Target, a bacterial DUF3299 domain-containing protein: MLTWEQLRGLDYQTGKMPADLKKLDGTVVRVPGFVIPLEDSDRTVSEFLLVPFPMACIHVPAPPPNQIVHVKMDKGRKIPFDFYGPVWLQGRLKIQRTENMYTESSYFMTGLLAEPYRER

Starting minibinder, 78 residues: SRKTIYELMREYIERYIRPNGDYSDEEIDEMADYLYDRLENGEDSIDFEELHERFGLSDEQLMMVDLIFNMFKYEKKQ

Computed backbone of the complex, before any changes:
């Protein structure tokens, strides 16, 4: 399991990070968050940002790069998303700076499974 | 008046934590109080062990509480 507090441990200016975070690079992790689509679609998405706030709060300045995960679903799988509900994302983490049409991210993830938040 | 950060935190706890457990209204209020007080005091994190012991939250519920707490840490202009 990976928390947004752990992700905040990366110094995105220098690239320095705690050893516990560094060990997760290249591993499969599970992160809850909210989806911001990077593509036009009615209710499905295969490339998106995972962030710790719902899409309805996007009118504020973007969070720092270490609080944004750039996600591409493996094999271009489309997942449904809820405009206001969080999802569980499971995927392979890569601690890598990326840029997109809105901002930059300190993290990339190849998404393997995404499902709405629920018990179990 | 203001739709306060506290009221929004409580709303998210009600929506995403309460359905996954048997919580009283008082317990939901106490969770919201805990998160709001730590945010107002400038705390960087929540105490997973304390929350587990006080409220019986599962690991998945604790990760959701972490998400709710972090939701408001980055909404600032100054």
């Amino acid at each position: 399991m990976l928390t947004w507090e752990q992700l905040r441990g990366l110094d995105y200016q220098t690239g320095k990070m705690p050893a516990d975070l560094k060990k997760l690079d290249g591993t499969v992790v599970r992160v809850p968050g909210f989806v911001i689509p990077l593509e036009d679609s009615d209710r499905t998405v295969s490339e998106f940002l995972l962030v710790p706030f719902p899409m309805a709060c996007i009118h504020v300045p973007a969070p720092p790069p270490n609080q944004i995960v750039h996600v591409k679903m493996d094999k271009g799988r489309k997942i449904p998303f809820d405009f206001y509900g969080p999802v569980w994302l499971q995927g392979r983490l890569k601690i890598q700076r990326t840029e997109n049409m809105y901002t930059e991210s300190s993290y990339f993830m190849t998404g393997l499974l995404a499902e709405p938040y629920r018990e179990r | 008046s203001r739709k306060t950060i506290y009221e929004l935190m409580r709303e998210y706890i009600e929506r995403y934590i309460r359905p996954n457990g048997d919580y009283s209204d008082e317990e939901i209020d106490e969770m919201a109080d805990y998160l709001y007080d730590r945010l107002e005091n400038g705390e960087d994190s929540i105490d997973f062990e304390e929350l587990h012991e006080r409220f019986g939250l599962s690991d998945e519920q604790l990760m959701m509480v972490d998400l709710i707490f972090n939701m408001f840490k980055y909404e600032k202009k100054q």

The target site combines a helix bearing W4, E5 and R8, strands bearing R30, P32, F34 and W88, and loops that include P52 to P63 and Y117 to R120. The binder meets it mainly through helix 4. All structures and binding effects here are computed estimates that only experiments could confirm.

Each mutant is made from the best design so far, the working design, and compared with it. Residues belong to the binder unless marked as the target's.

## Mutant 1: Q61F

Problem: Is the predicted effect of Q61F on affinity enhancing, neutral or detrimental?

Solution: Detrimental, so Q61 stays. This helix 4 glutamine has no lasting contact with the target, yet phenylalanine leaves the binder without a reliable pose. No lost contact explains the result.

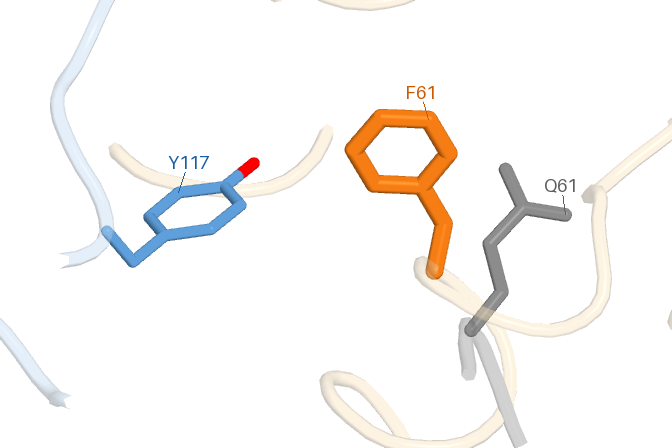
Q61F near target Y117, with the old side chain gray, the new one orange and target residues blue. Only one of the repeated predictions is pictured each time, with dashes for its possible hydrogen bonds; the text goes by what most predictions agree on, which may be fewer bonds.

## Mutant 2: K77F

Problem: Is K77F predicted to bind more strongly than the working design?

Solution: Yes, and it is carried forward. K77, late in helix 4, only grazes target P61, and F77 makes no persistent contact. Elsewhere, D66 gains packing on target W4 and a hydrogen bond to the backbone of target E5, while S45 loses its bond to that glutamate. The benefit may be indirect.

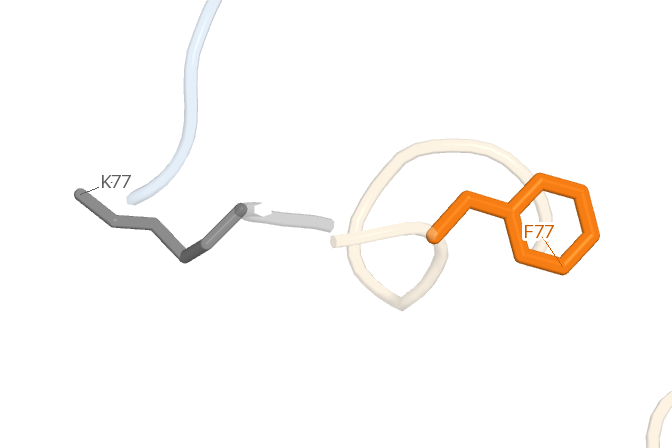
K77F, with the old binder laid onto the new pose and no target residue close enough to draw.

## Mutant 3: E75I

Problem: How would E75I change the binder's modelled engagement with the target?

Solution: It weakens engagement and is dropped. In helix 4, E75 rests on target V60, whereas isoleucine rests on target C57. Y74 and Q78 gain packing, but D66 loses its recent gains and K73 nears the like-charged target R8. A shift in seating may outweigh the added packing.

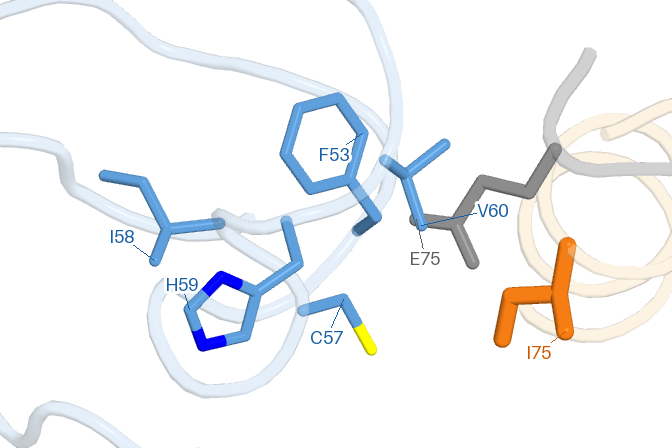
E75I beside target C57, H59 and V60.

## Mutant 4: M63H

Problem: Does M63H enhance, preserve or reduce predicted affinity?

Solution: It reduces it, so M63 stays. This helix 4 methionine lies against target M1, P32 and W88, and histidine yields no dependable pose. A rigid, polar ring probably suits this nonpolar patch poorly.

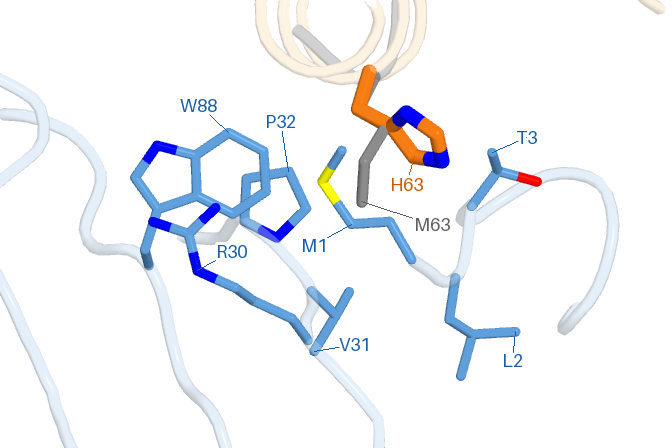
M63H among target M1, P32 and W88.

## Mutant 5: Y12F and P19Q

Problem: Is the Y12F, P19Q mutant expected to be a stronger binder?

Solution: No, it is much weaker and is discarded. Y12, in helix 1, brushes target F34, P54 and C57. Loop residue P19 packs against target R120 and forms a backbone hydrogen bond with it. The mutant has no convincing pose. Losing either the hydroxyl or proline's rigidity could be responsible.

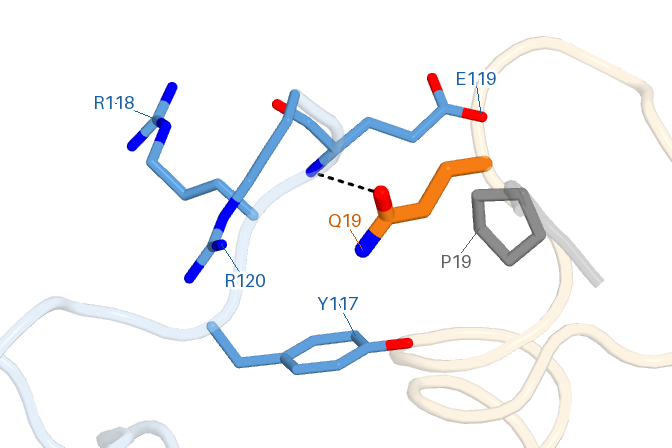
P19Q near target Y117, E119 and R120.

## Mutant 6: L67V

Problem: What would L67V do to predicted engagement?

Solution: It weakens it greatly, so L67 stays. From the middle of helix 4, leucine nestles among target W4, P32, G33, F34 and P52. With valine, no reliable pose emerges. Valine is also hydrophobic, but it is shorter and less favorable in a helix, and probably cannot fill this pocket.

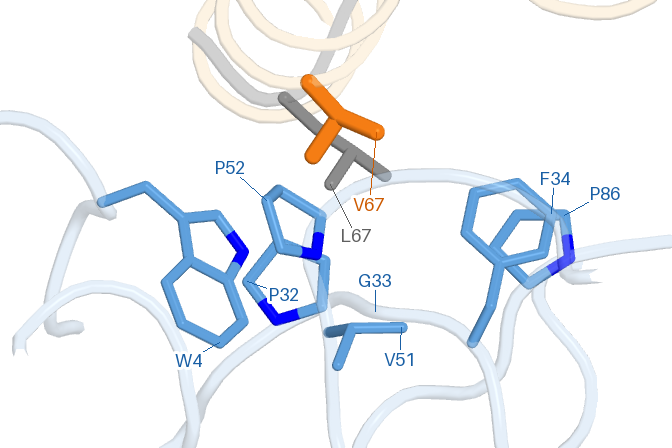
L67V among target W4, P32, F34 and P52.

## Mutant 7: N70S

Problem: Is N70S enhancing, neutral or detrimental for computed affinity?

Solution: Enhancing, and it joins the working design. At this helix 4 position, both side chains touch target W4 and hydrogen-bond to target R8. Y16 also gains contact with target E119. Serine may let the binder settle better by making the same bond with less bulk.

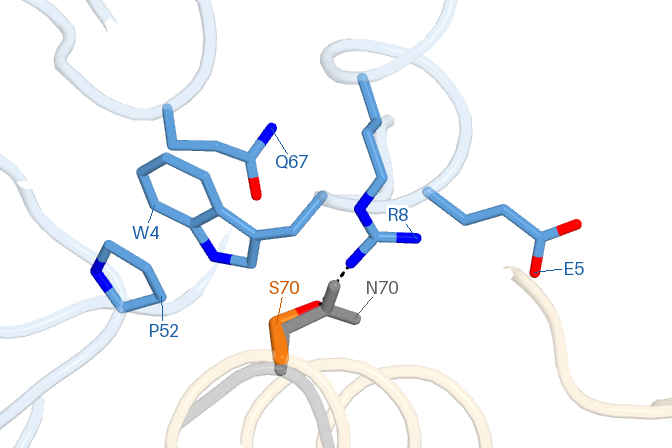
N70S beside target W4, E5 and R8.

## Mutant 8: M63A and K73L

Problem: Does M63A with K73L give a stronger predicted binder?

Solution: Yes, and both are kept. In helix 4, alanine still contacts target M1, P32 and W88, and leucine lies against target R8 as lysine does. I46 gains a backbone hydrogen bond to target E5, while S70 loses contact with target W4. Removing a positive charge beside arginine could help, as could a compact nonpolar residue at 63, but neither is tested alone.

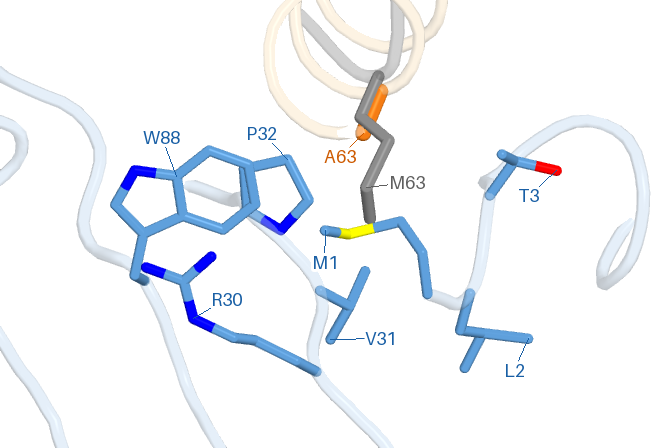
M63A facing target M1, P32 and W88.

## Mutant 9: F77N

Problem: How would F77N alter modelled engagement?

Solution: It leaves it about unchanged, and F77 stays. Neither side chain holds a contact with the target. The earlier gain from K77F therefore seems not to require an aromatic ring.

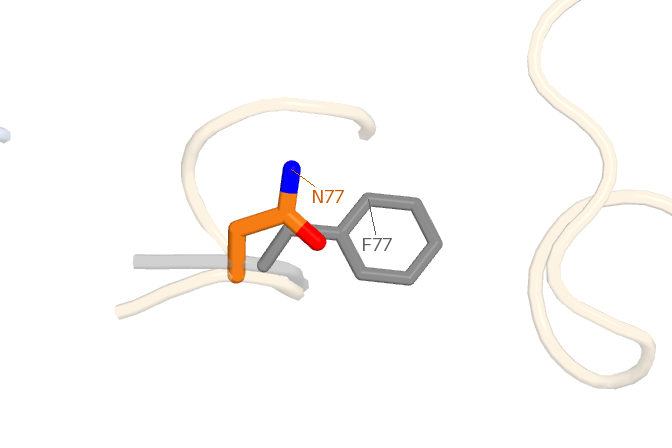
F77N, with no target residue close enough to draw.

## Mutant 10: E75S

Problem: Does E75S raise, preserve or lower predicted affinity?

Solution: It roughly preserves it and is not adopted. E75 now only skims target C57, and serine makes no regular contact. Unlike isoleucine, a small polar residue seems easy to accommodate here.

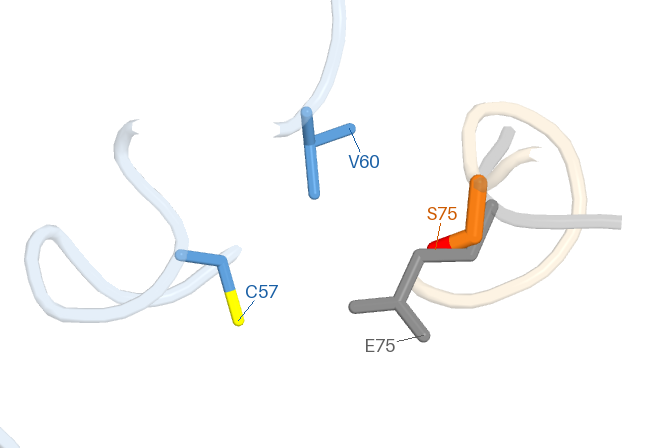
E75S near target C57 and V60.

## Mutant 11: E60F

Problem: Is E60F expected to bind more tightly than the working design?

Solution: No, it is weaker, so E60 stays. This helix 4 glutamate forms a salt bridge with target R30 and leans on target M1 and W88. Phenylalanine packs on target W88 and Y117, and S70 regains target W4, but this apparently cannot make up for the lost charge pair.

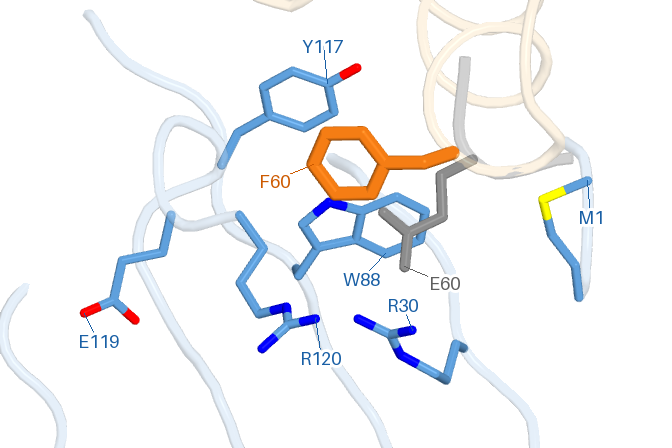
E60F near target R30, W88 and Y117.

## Mutant 12: E60D

Problem: How would E60D affect computed engagement?

Solution: It makes little difference, and E60 stays. Aspartate loses contact with target M1 but keeps target W88 and the salt bridge to target R30. Charge appears to matter more than length here.

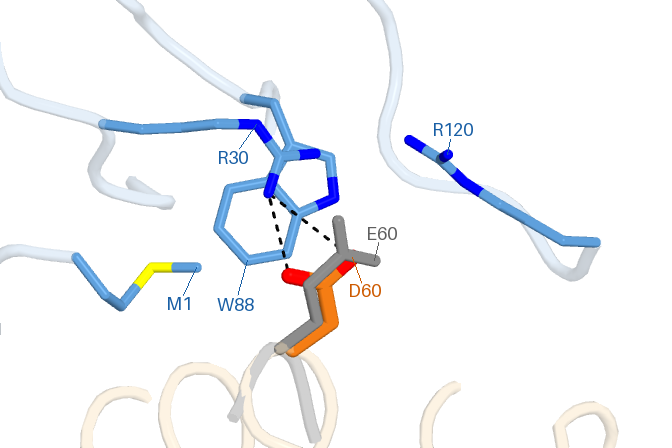
E60D near target M1, R30 and W88.

## Mutant 13: R15Q and E75D

Problem: Are R15Q and E75D together enhancing, neutral or detrimental for predicted affinity?

Solution: Neutral, and neither is kept. R15, in helix 1, lies against target E119, a contact glutamine gives up. Aspartate at 75 trades a glancing touch on target C57 for one on target V60. Both positions look peripheral, unless their effects cancel.

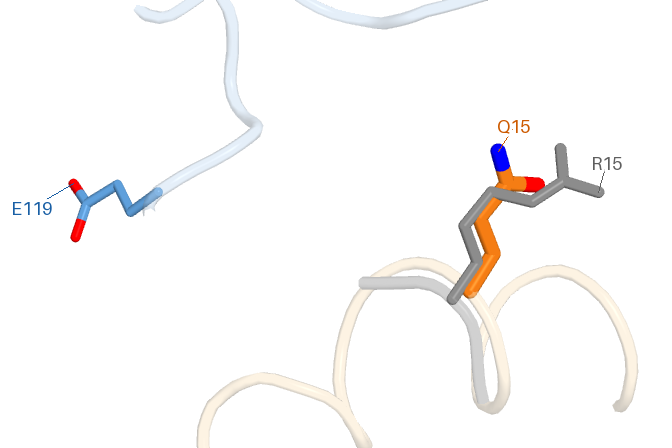
R15Q near target E119.

## Mutant 14: L8G and F77N

Problem: Is the L8G, F77N mutant a stronger binder in the prediction?

Solution: Yes, and it becomes the working design. Neither position 8, in helix 1, nor position 77 has a sustained target contact before or after. S70 regains target W4, and Y74 gains packing on target F53 while losing its packing and hydrogen bond with target Q67. Since F77N alone is neutral, L8G probably contributes, alone or in combination, though the contacts do not show how.

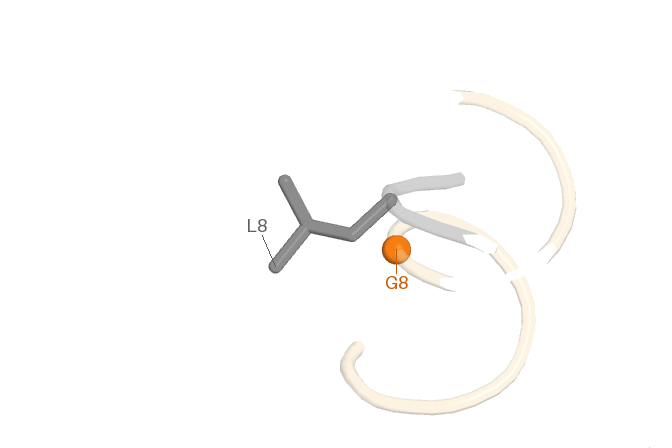
L8G, with no target residue close enough to draw.

## Mutant 15: L67N and E75L

Problem: How would L67N with E75L change predicted engagement?

Solution: It weakens it greatly, and both are dropped. The mutations put a polar amide in place of the leucine packed between target W4 and F34, and remove the hydrogen bond E75 now makes to target H59. No credible pose remains. L67V makes position 67 the likelier cause, but E75L may contribute.

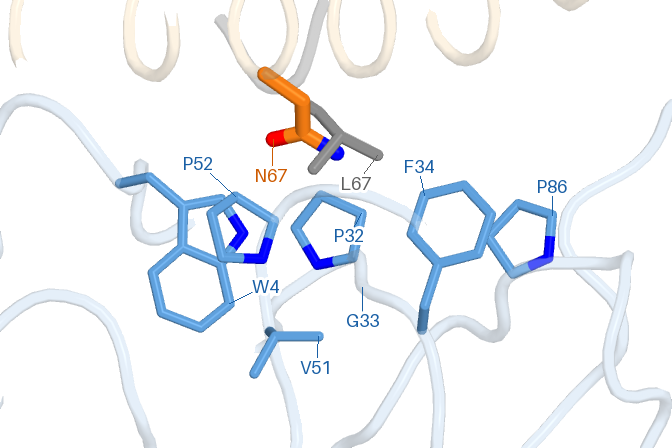
L67N among target W4, P32, F34 and P52.

## Mutant 16: F48L and D59E

Problem: Do F48L and D59E enhance, preserve or reduce modelled affinity?

Solution: They roughly preserve it and are not kept. F48, in helix 3, covers target T3 and E5, while leucine only brushes the threonine. Either acid at 59, in helix 4, just reaches target M1. I46 loses its backbone bond to target E5, so this edge seems to tolerate some loosening.

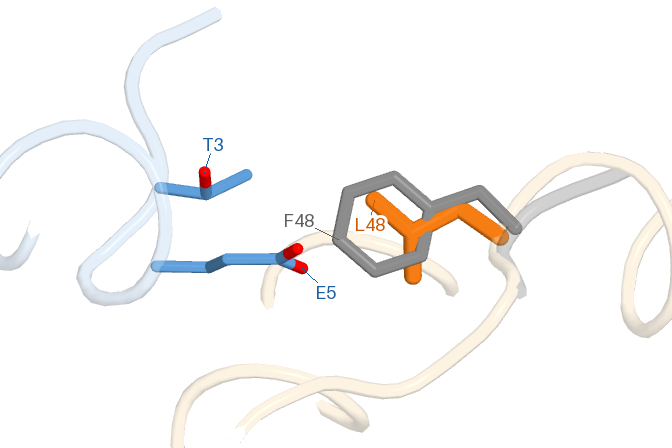
F48L beside target T3 and E5.

## Mutant 17: N20D and S70N

Problem: Is the N20D, S70N mutant predicted to bind more strongly?

Solution: No, it is weaker and is set aside. Loop position 20 exchanges a hydrogen bond to target Y117 for a salt bridge to target R120. Asparagine at 70 keeps serine's contacts with target W4 and R8, but S45 and I46 lose target E5, and F48 loses target T3. This fits the earlier preference for serine, although the role of N20D is unresolved.

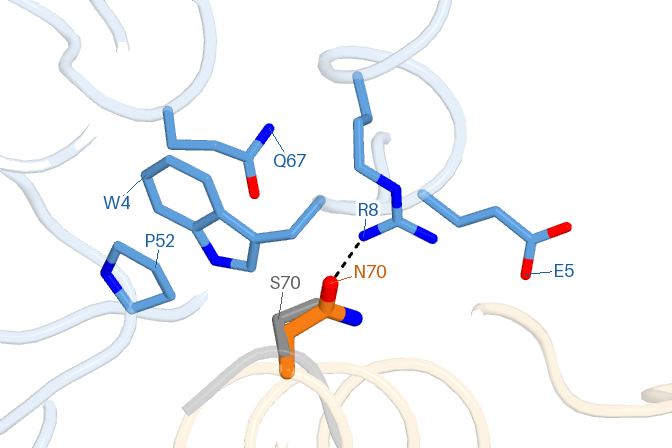
S70N beside target W4, E5 and R8.

## Mutant 18: D44W and E60I

Problem: What would D44W with E60I do to computed engagement?

Solution: It weakens it greatly, and neither is kept. At loop position 44, tryptophan retains the backbone hydrogen bond to target R8 and adds packing against it. Isoleucine at 60 contacts target W88 and Y117 but cannot form the salt bridge to target R30. I46 also loses target E5, and Y74 loses target F53. As with E60F, the missing charge pair is a likely cost, though D44W may add to it.

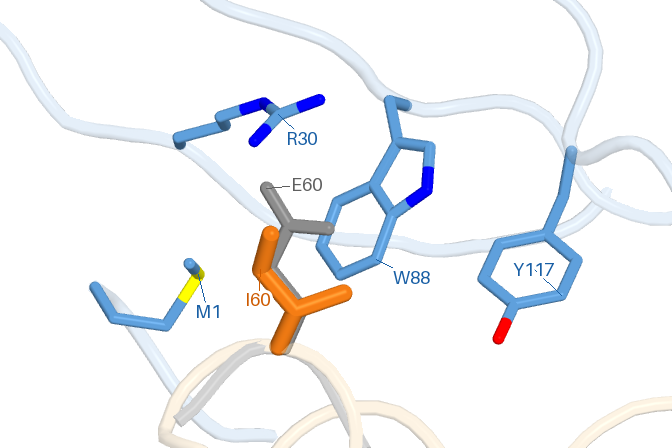
E60I near target R30, W88 and Y117.

## Mutant 19: E27D and V65I

Problem: Are E27D and V65I enhancing, neutral or detrimental for expected affinity?

Solution: Neutral, so the working design stands. Position 27, in helix 2, and position 65, in helix 4, have no lasting target contact before or after these conservative mutations.

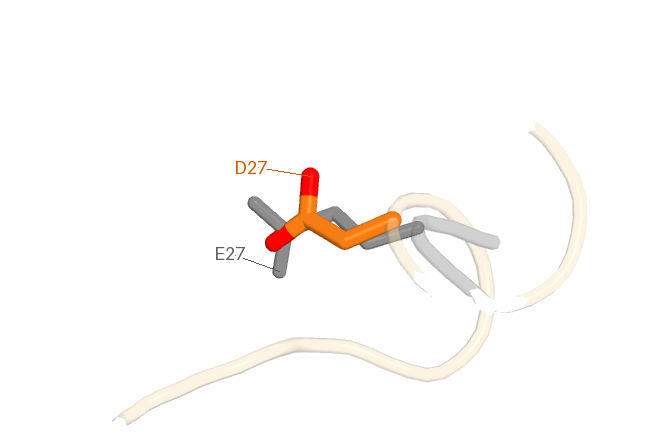
E27D, with no target residue close enough to draw.

## What the target wants

The best design is mutant 14, carrying L8G, M63A, N70S, K73L and K77N: SRKTIYEGMREYIERYIRPNGDYSDEEIDEMADYLYDRLENGEDSIDFEELHERFGLSDEQLAMVDLIFSMFLYEKNQ

Its interface is modelled with confidence, and it is predicted to bind far better than the starting design.

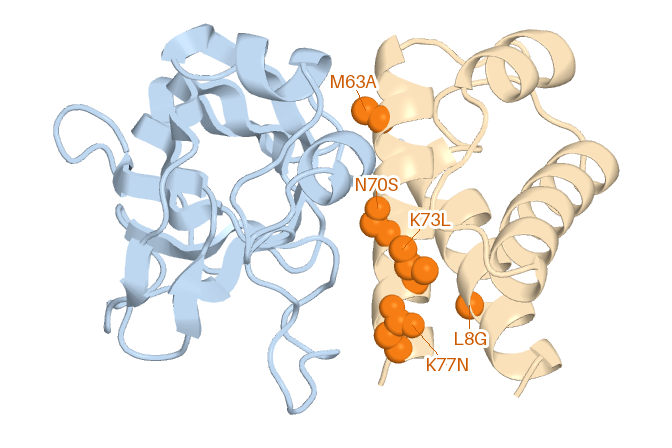
The final complex, with the target pale blue, the binder pale orange and side chains that differ from the start as orange spheres.

The predictions favor an interface built on helix 4, with leucine at 67 filling the pocket around target W4, P32 and F34. They favor an acid at 60 to pair with target R30, a nonpolar residue at 63 against target W88, where alanine suffices, and a small hydrogen-bonding serine at 70 facing target R8. Leucine at 73 and glycine at 8 belong to improved designs, but neither is tested alone.

Around this core, D66 hydrogen-bonds to the backbone of target W4 and E5, Y16 and M64 cover target P86 and Y117, and M71 and Y74 pack on target F53. These positions are never varied, so their preferences remain open. Position 75 accepts several polar residues, and 77 accepts phenylalanine or asparagine.

The predictions argue against a shorter or polar residue at 67, a hydrophobic one at 60, histidine at 63, phenylalanine at 61, isoleucine at 75, and changing Y12 and P19 together.